# A nanobody interface with a DUF1476 protein

The target is a DUF1476 domain-containing protein from Epibacterium ulvae.

Target sequence: MTTFDERETAFENKFAHQQTLLFFALARSNKLLGLWAASILGKPKDAADAYAASLVHEELRTATPGRVLERVAEDLHNSRSMEAVAKKHSQLLADVIEDLYHNPNQRIPNPTALP

Starting nanobody, numbered sequentially along the chain: QVQLVESGGGLVQAGDSLRLSCAASGRTFKKYIIGWFRQALGKEREFVAVIFQNQDFTYYTDSVKGRFTISRDNAKNTVYLQMNSLKPEDTAVYYCARIEYTAGDGDVGIELRYYWGQGTQVTVSS

In silico complex, binder last:
């Protein structure tokens, strides 16, 4: 049985780890969403990479929840609905989280290292 | 509920340094992700820097890299923004915020919530 201080520290470490995991998972899933959308838009590699990177930065920069999904849906206009974009993002996020769960020794990268 | 109070703003000349402080009340400050944002007159609020609790992760917007350093002192429940080599374009109201990441109900989505301080003015004259 752990002491009260050890239990409190374990909760704090678990919370901090979860917050970092969710931050990285969101950043990576936004990048992947951008690459997916760029493919639909027919962007060549350099433009696709730049578009995807811009989505990662926009969520942080604007501090506006849901802004990335809105932007992607607007950019895709008649190619995909907002619902389809949200569903794709949920699938990508689930894939990213699953990958992180099965690779527990992976260092969580600095978000600035993402393109 | 945690309350955030910024301090350390003021009027300085280009090239000067300032240190902003973001002090928090509350017993679990050290577990929070804390960010600095700024809003210049007539512009939207923009991200400046963020610091994580246990990962030594920091992230900066490009325009401040190498000049600004975010740090935390958990014993004092305070996060600092050390601003060096200030430029007139750094003039803004600076806000600290607690950033919380949550998984959405019934799906895999991630939502961000921001809990803002009151802001402190930084003015850099040429």
């Amino acid at each position: 049985m752990t002491t009260f201080d050890e239990r409190e520290t374990a909760f704090e470490n678990k919370f901090a780890h979860q917050q970092t995991l969710l931050f990285f998972a969101l950043a990576r899933s936004n990048k992947l969403l951008g690459l997916w959308a760029a493919s639909i838009l027919g962007k060549p590699k350099d433009a696709a990479d730049a578009y995807a990177a811009s989505l990662v930065h926009e969520e942080l920069r604007t501090a506006t929840p849901g802004r990335v999904l809105e932007r992607v849906a607007e950019d895709l206009h008649n190619s995909r609905s907002m619902e389809a974009v949200a569903k794709k993002h949920s699938q990508l996020l689930a894939d990213v989280i699953e990958d992180l769960y099965h690779n527990p020794n992976q260092r969580i990268p600095n978000p600035t290292a993402l393109p | 509920q945690v309350q955030l109070v910024e301090s350390g703003g003021g009027l300085v000349q280009a090239g000067d340094s300032l240190r902003l402080s973001c002090a928090a009340s509350g017993r679990t400050f050290k577990k929070y992700i804390i960010g600095w944002f700024r809003q210049a007159l007539g512009k939207e609020r923009e991200f400046v820097a963020v610091i994580f609790q246990n990962q030594d992760f920091t992230y900066y917007t490009d325009s401040v890299k190498g000049r600004f350093t975010i740090s935390r002192d958990n014993a004092k429940n305070t996060v600092y923004l050390q601003m060096n080599s200030l430029k007139p374009e750094d003039t803004a109201v600076y806000y600290c915020a607690r950033i919380e990441y949550t998984a959405g109900d019934g799906d895999v989505g991630i939502e961000l919530r921001y809990y803002w301080g009151q802001g402190t003015q930084v003015t850099v004259s040429s």

Every structure and every change in binding described here is a prediction, not a measurement.

## CDR3 and the flank of CDR2

The first design makes the substitutions T58R, Y101E, A103P and L112E in the starting nanobody. Binder Y101 lies against target L22, F23 and L26 and forms a backbone hydrogen bond with Q19; binder A103 and L112 only graze the target, and T58 has no lasting contact. The modelled interaction gets much weaker, and no reliable pose emerges. Replacing an aromatic ring with a carboxylate on a hydrophobic patch is a likely cause, though the other substitutions may contribute.

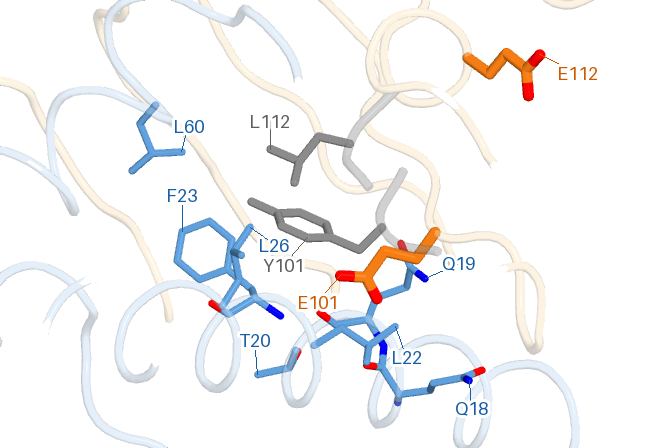
Y101E and L112E are laid onto the earlier pose near target Q19, L22, F23, L26 and L60, with old side chains gray, new ones orange and target residues blue. The close-ups each come from a single predicted structure, whose polar contacts are dashed; a bond that most other predictions lack is treated as absent in the text.

With the starting nanobody still the parent sequence, F57D replaces a ring resting on target I108, and V108T alters a residue that brushes target S90. The pair is predicted to be deleterious. The binder cannot be placed with confidence, so a penalty for making both sites more polar is only an inference.

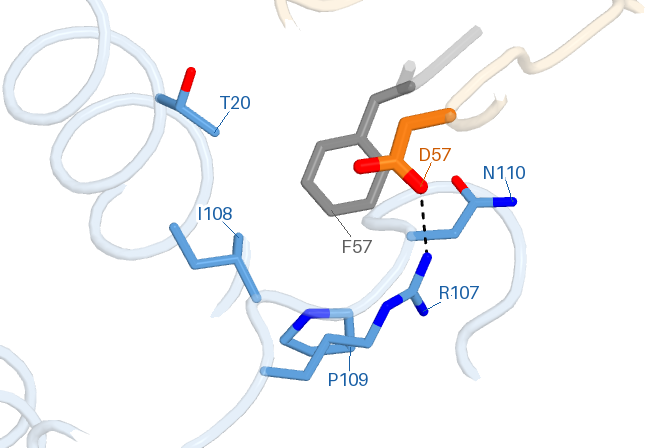
F57D is shown near target T20, R107 and I108.

R98G and G109R both fall in CDR3, where R98 makes no consistent target contact and G109 skims target S90 and L93. The modelled interaction gets stronger, and this design becomes the parent sequence. Binder R109 merely grazes target L93. Elsewhere, framework F47 gains packing and a backbone hydrogen bond with target R61, binder F57 trades target I108 for P111, and binder I33 loses its packing on target Q19. The new residues' own contacts do not explain the gain; a change in loop shape might.

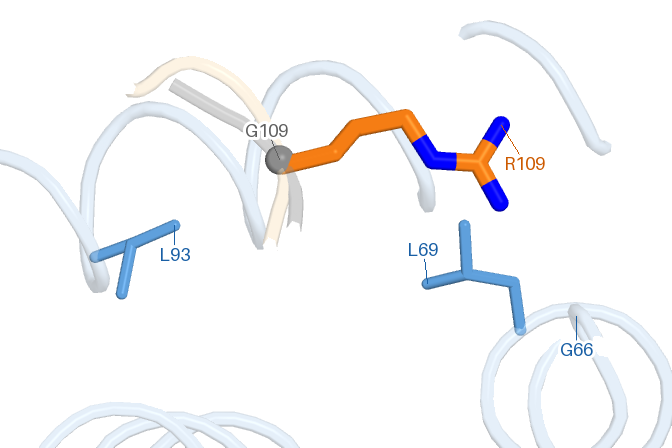
G109R is shown with target G66, L69 and L93.

The next design combines F57A, Y101Q, R109V and Y114N. Binder F57 meets target N110 and P111, binder Y101 covers the target's L22 patch, and binder R109 brushes target L93. Binder Y114 rests on target A63 and hydrogen-bonds to the backbone of E59. The combination is predicted to be deleterious. The nanobody adopts a different pose, with Q101 bonding to target H17, V109 against target R107, and N114 against the target's own Y101 and P104. Removing three aromatic rings probably leaves too little to hold the earlier orientation.

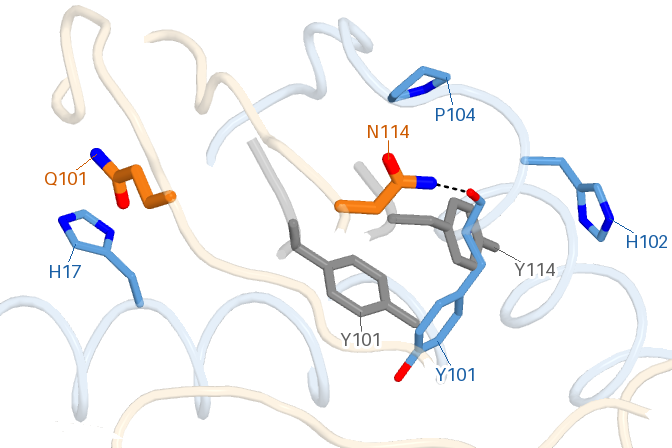
Y101Q and Y114N are shown with target H17, Y101 and P104, the old binder laid onto the new pose.

## CDR1 and CDR2 along the helix bearing target F15 and F23

In CDR2, F52L changes a ring lying on target T20 and F23, and Q53P changes a residue lying on target A16. Together they are predicted to be beneficial, and both enter the parent sequence. Binder L52 now meets target F23 and F24, while P53 keeps the contact with A16. In CDR1, K31 gains target N13 and A16, and Y32 gains target F15. Leucine may fit the two target rings better, and proline may stiffen the loop, but their effects are not separated.

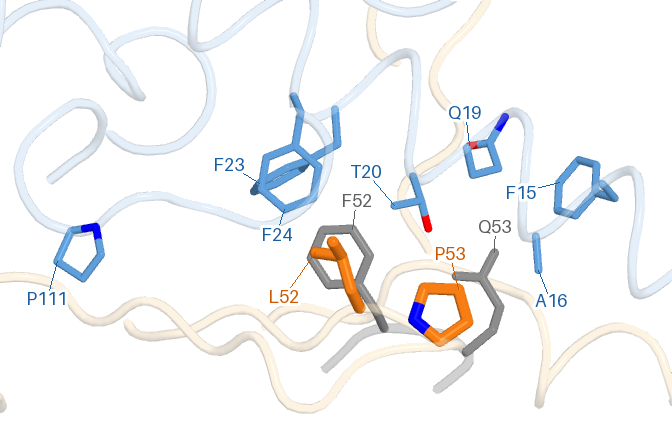
F52L and Q53P are shown against target A16, T20, F23 and F24.

K31G, I33S, L52I and N54I follow. Along the target helix, binder K31 contacts E12, N13 and A16, binder I33 contacts Q19 and F23, and binder L52 contacts F23 and F24; binder N54 only skims the surface. The modelled interaction is essentially unchanged, and the parent sequence stays. Binder I54 settles on target A16, H17 and T20, but G31 and S33 give up packing, I52 retains only target F23, and some framework contacts lapse. Gains and losses plausibly cancel.

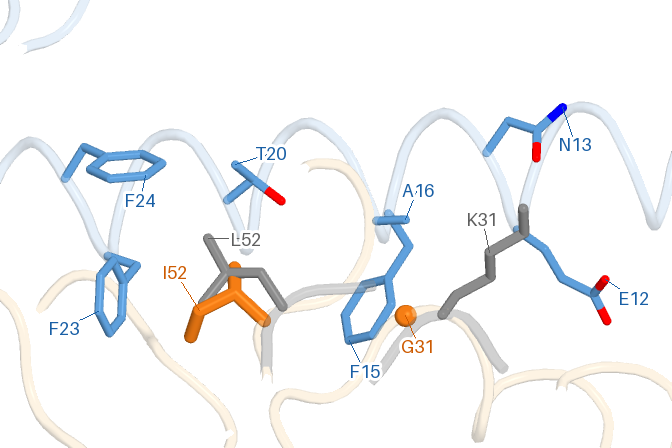
K31G and L52I are shown with target E12, N13, A16, F23 and F24.

Another design carries R27Y, N54Q, F57L and E100F. In the parent sequence, R27 forms a salt bridge with target E8, N54 lies loosely near target H17, F57 sits on target F23 and F24, and E100 on target F15. Here the modelled interaction gets weaker. Binder Y27 has no stable contact, Q54 hydrogen-bonds to target H17, L57 meets target F24 and P111, and F100 stays on F15. Losing the E8 salt bridge and some binder K31 contacts may outweigh the gains, which include a salt bridge from binder K30 to target E12.

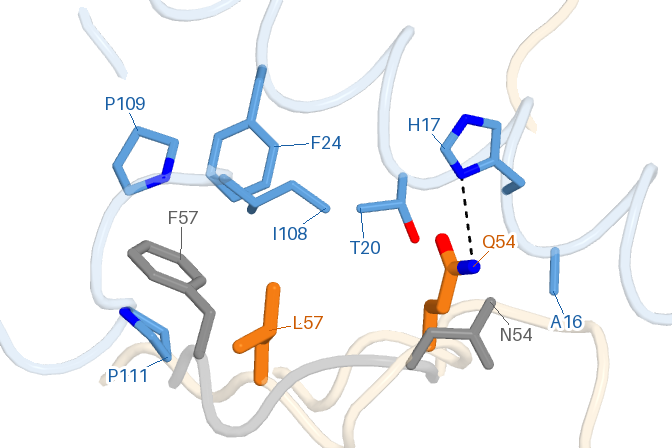
F57L and N54Q are shown with target H17, T20, F24 and P111.

I33V and V108G shorten two side chains: I33 lies against target Q19 and F23, and V108 makes a backbone hydrogen bond with target S90. The pair is predicted to be neutral and is not kept. Both new residues touch the target only lightly, while binder R27 gains a hydrogen bond to target T9. Some trimming at these sites appears tolerable.

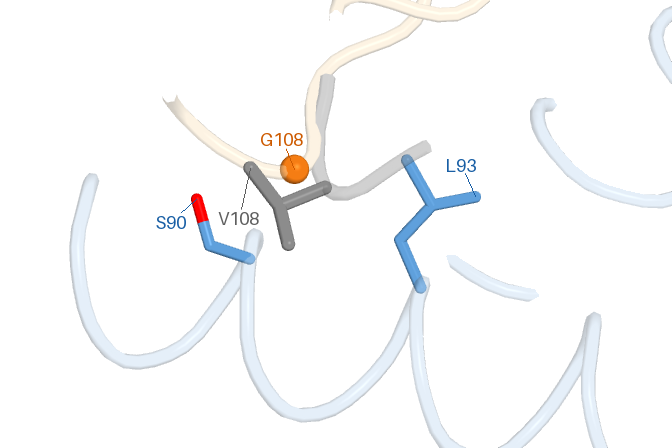
V108G is shown beside target S90 and L93.

K31P, Y32N, N54V and Q55N are tried together. Binder K31 engages target E12, N13 and A16, and binder Y32 leans on target F15, whereas N54 and Q55 make only glancing contacts. Predicted binding holds level, leaving the parent sequence in place. Binder P31 fits against target E12, F15 and A16, and V54 against target A16, H17 and T20. This nonpolar packing may be offset by the loss of the tyrosine ring from F15 and of framework contacts with target R61 and A63.

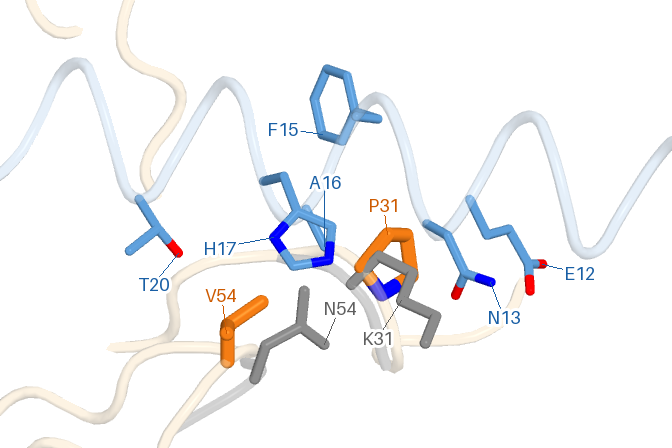
K31P and N54V are shown along target E12, F15, A16, H17 and T20.

T28N, Y32K, F57W and Y114W span all three loops. Binder T28 grazes target E12, while the three binder rings rest on the target: Y32 on F15, F57 on F23 and F24, and Y114 on A63. The set is predicted to be strongly deleterious. Binder N28 and W57 make close contacts, but K32 and W114 scarcely reach their partners, and framework F47 loses its hydrogen bond with target R61. Loosening two aromatic contacts could contribute, although the contacts do not fully explain so large a drop.

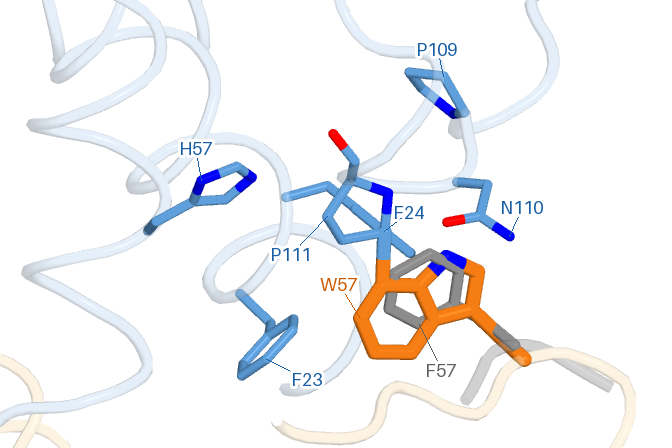
F57W is shown among target F23, F24, H57 and P111.

K31P and N54I return, now with A103L and V108I. Binder K31 contacts target E12, N13 and A16, and N54 skims the same helix; binder A103 lies on target L22, and V108 has its backbone bond with target S90. The modelled interaction gets stronger, and all four substitutions join the parent sequence. Binder P31 covers target E12, F15 and A16, and I54 covers target H17 and T20, while L103 makes only light contact. Binder I108 keeps the S90 bond and adds packing on target L93 and A94. Added hydrophobic burial is a plausible reason, but K31P and N54I also occur in neutral designs, so their value may depend on context.

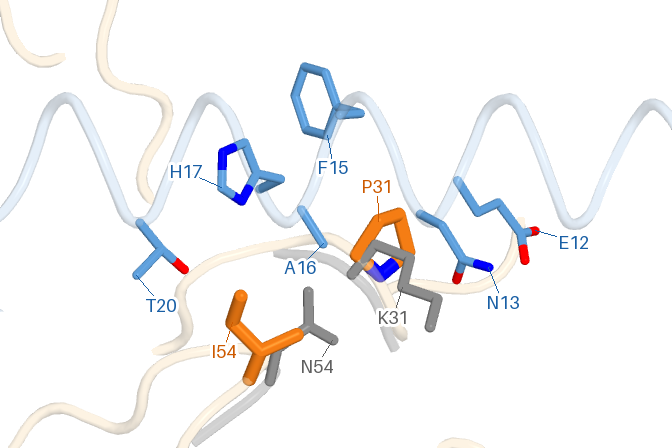
K31P and N54I are shown with target E12, F15, A16, H17 and T20.

## The hydrophobic centre and its rim

I99E and I110R put charges into CDR3. Binder I99 brushes target Q19 and L60, and I110 nestles among target L22, L26 and L93. The predicted effect is deleterious. The pose shifts, with binder R110 turning to hydrogen-bond with the backbone of target E59 and T62, while E99 remains in marginal contact. A cluster of leucines offers a charge no partner, which probably explains why arginine leaves the site that isoleucine fills.

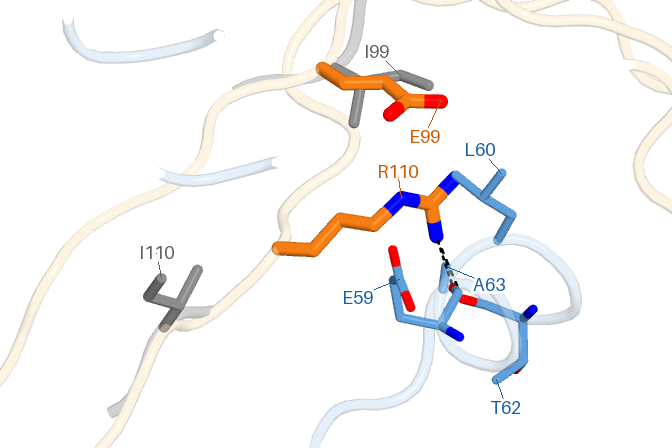
I110R and I99E are shown near target E59, L60 and T62, the old binder laid onto the new pose.

I33L, L52F, P53S and F57L alter the binder surface around target F23. Binder I33, L52 and F57 all touch that ring, and P53 sits on target A16. The modelled interaction becomes far weaker, with no trustworthy pose to inspect. Undoing the leucine and proline pair may matter, as may reshaping its neighbours. Hydrophobic character alone seems insufficient here.

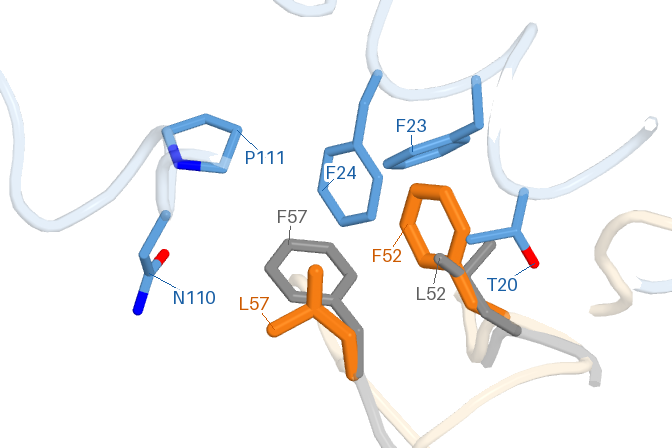
L52F and F57L are laid onto the earlier pose beside target T20, F23, F24 and P111.

T28S and K30S change two CDR1 residues that only graze target E12. They are predicted to be neutral, and the parent sequence is retained. Both serines stay in similarly light contact, as expected of rim positions that contribute little.

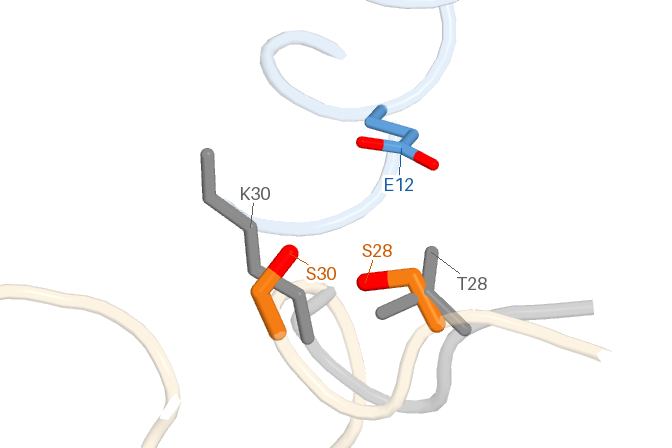
T28S and K30S are shown next to target E12.

A further design introduces K30R, P31A, I99K and Y114G. Binder K30 and I99 make faint contacts, P31 lies on target E12, F15 and A16, and Y114 on target A63. The modelled interaction gets weaker. Binder R30 forms a salt bridge with target E12, and K99 bonds to the backbone of target E59 and T62, but A31 loses its packing on E12 and G114 hardly reaches A63. Polar contacts must compete with water, so they may not repay the lost packing.

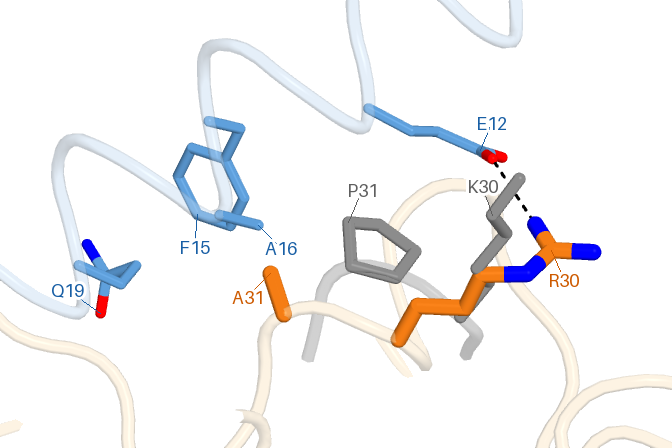
P31A and K30R are shown with target E12, F15 and A16.

F57Q replaces a ring touching target F23, F24 and P111, and I108P replaces a binder residue that bonds to target S90 and lies on L93 and A94. The result is predicted to be neutral, and neither is carried forward. Binder Q57 keeps target F24, and P108 keeps target S90 and A94. Binder Y59 moves from target H57 onto F23 and F24, perhaps standing in for the missing ring.

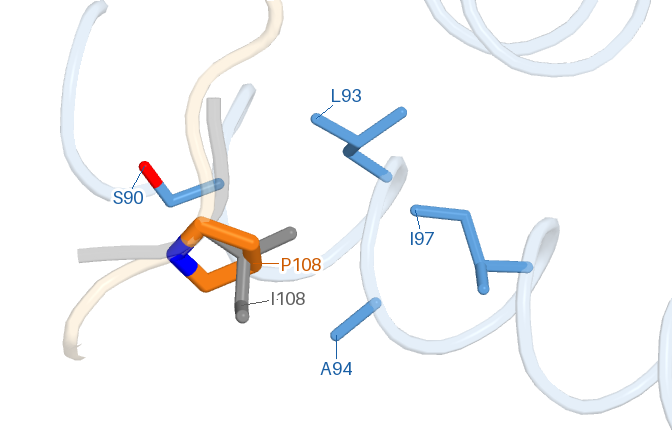
I108P is shown against target S90, L93, A94 and I97.

T28S, G98R, G104N and L112V come together in another design. Binder T28 brushes target E12, neither glycine has a steady target contact, and binder L112 rests on target L60. The set is predicted to be beneficial and is adopted. Binder V112 lies against target E59, S28 still only brushes E12, and R98 and N104 make no lasting contact. Framework F37 and F47 recover their packing on target A63 and hydrogen bond with R61, respectively. An indirect effect on how CDR3 and the framework sit is possible. Since favorable designs both remove and restore R98, neither residue at that position can be credited alone.

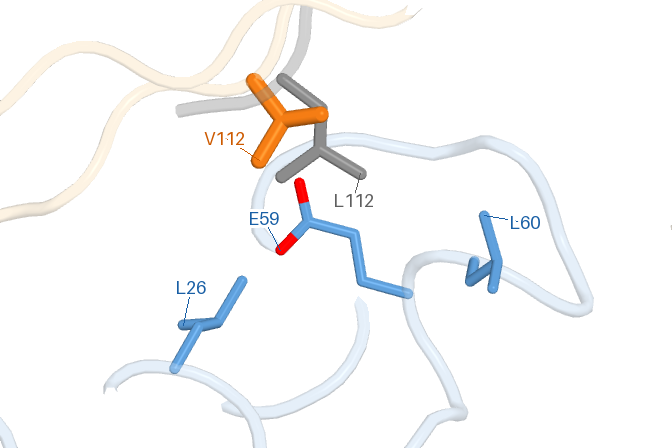
L112V is shown with target L26, E59 and L60.

## The interface as a whole

That design is the best overall, with a confidently modelled interface and much stronger predicted binding than the starting nanobody. It carries T28S, K31P, F52L, Q53P, N54I, A103L, G104N, V108I, G109R and L112V.

Its sequence: QVQLVESGGGLVQAGDSLRLSCAASGRSFKPYIIGWFRQALGKEREFVAVILPIQDFTYYTDSVKGRFTISRDNAKNTVYLQMNSLKPEDTAVYYCARIEYTLNDGDIRIEVRYYWGQGTQVTVSS

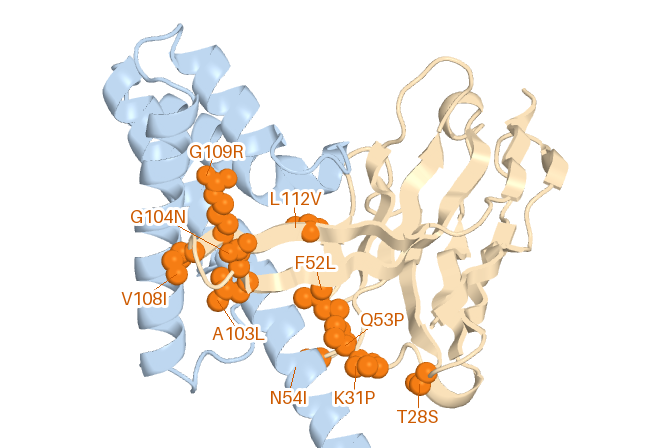
The whole complex is shown with the target pale blue, the binder pale orange and side chains that differ from the start as orange spheres.

The predictions favor a closely fitted, largely nonpolar binder surface, although no substitution is tested alone. At its centre, aromatic Y101 and aliphatic I110 cover the target patch formed by L22, F23, L26 and L93. Binder L103 and I108 extend this packing to target A94 and I97, beside backbone hydrogen bonds with target S90. Along the target helix from E12 to F24, the favored binder residues are compact or branched (P31, I33, L52, P53 and I54), with the ring of Y32 on target F15. Binder F37, F47, Y114 and W116 provide an aromatic surface for target L60, R61 and A63.

Binder positions 28 and 30 tolerate serine, and position 57 accepts glutamine in a design where a neighbouring ring takes over its contacts. The predictions disfavor designs that put charge at binder positions 99, 101 or 110, replace the binder's Y101 or Y114, or give up fitted hydrophobic packing for new polar bonds at the centre of the interface.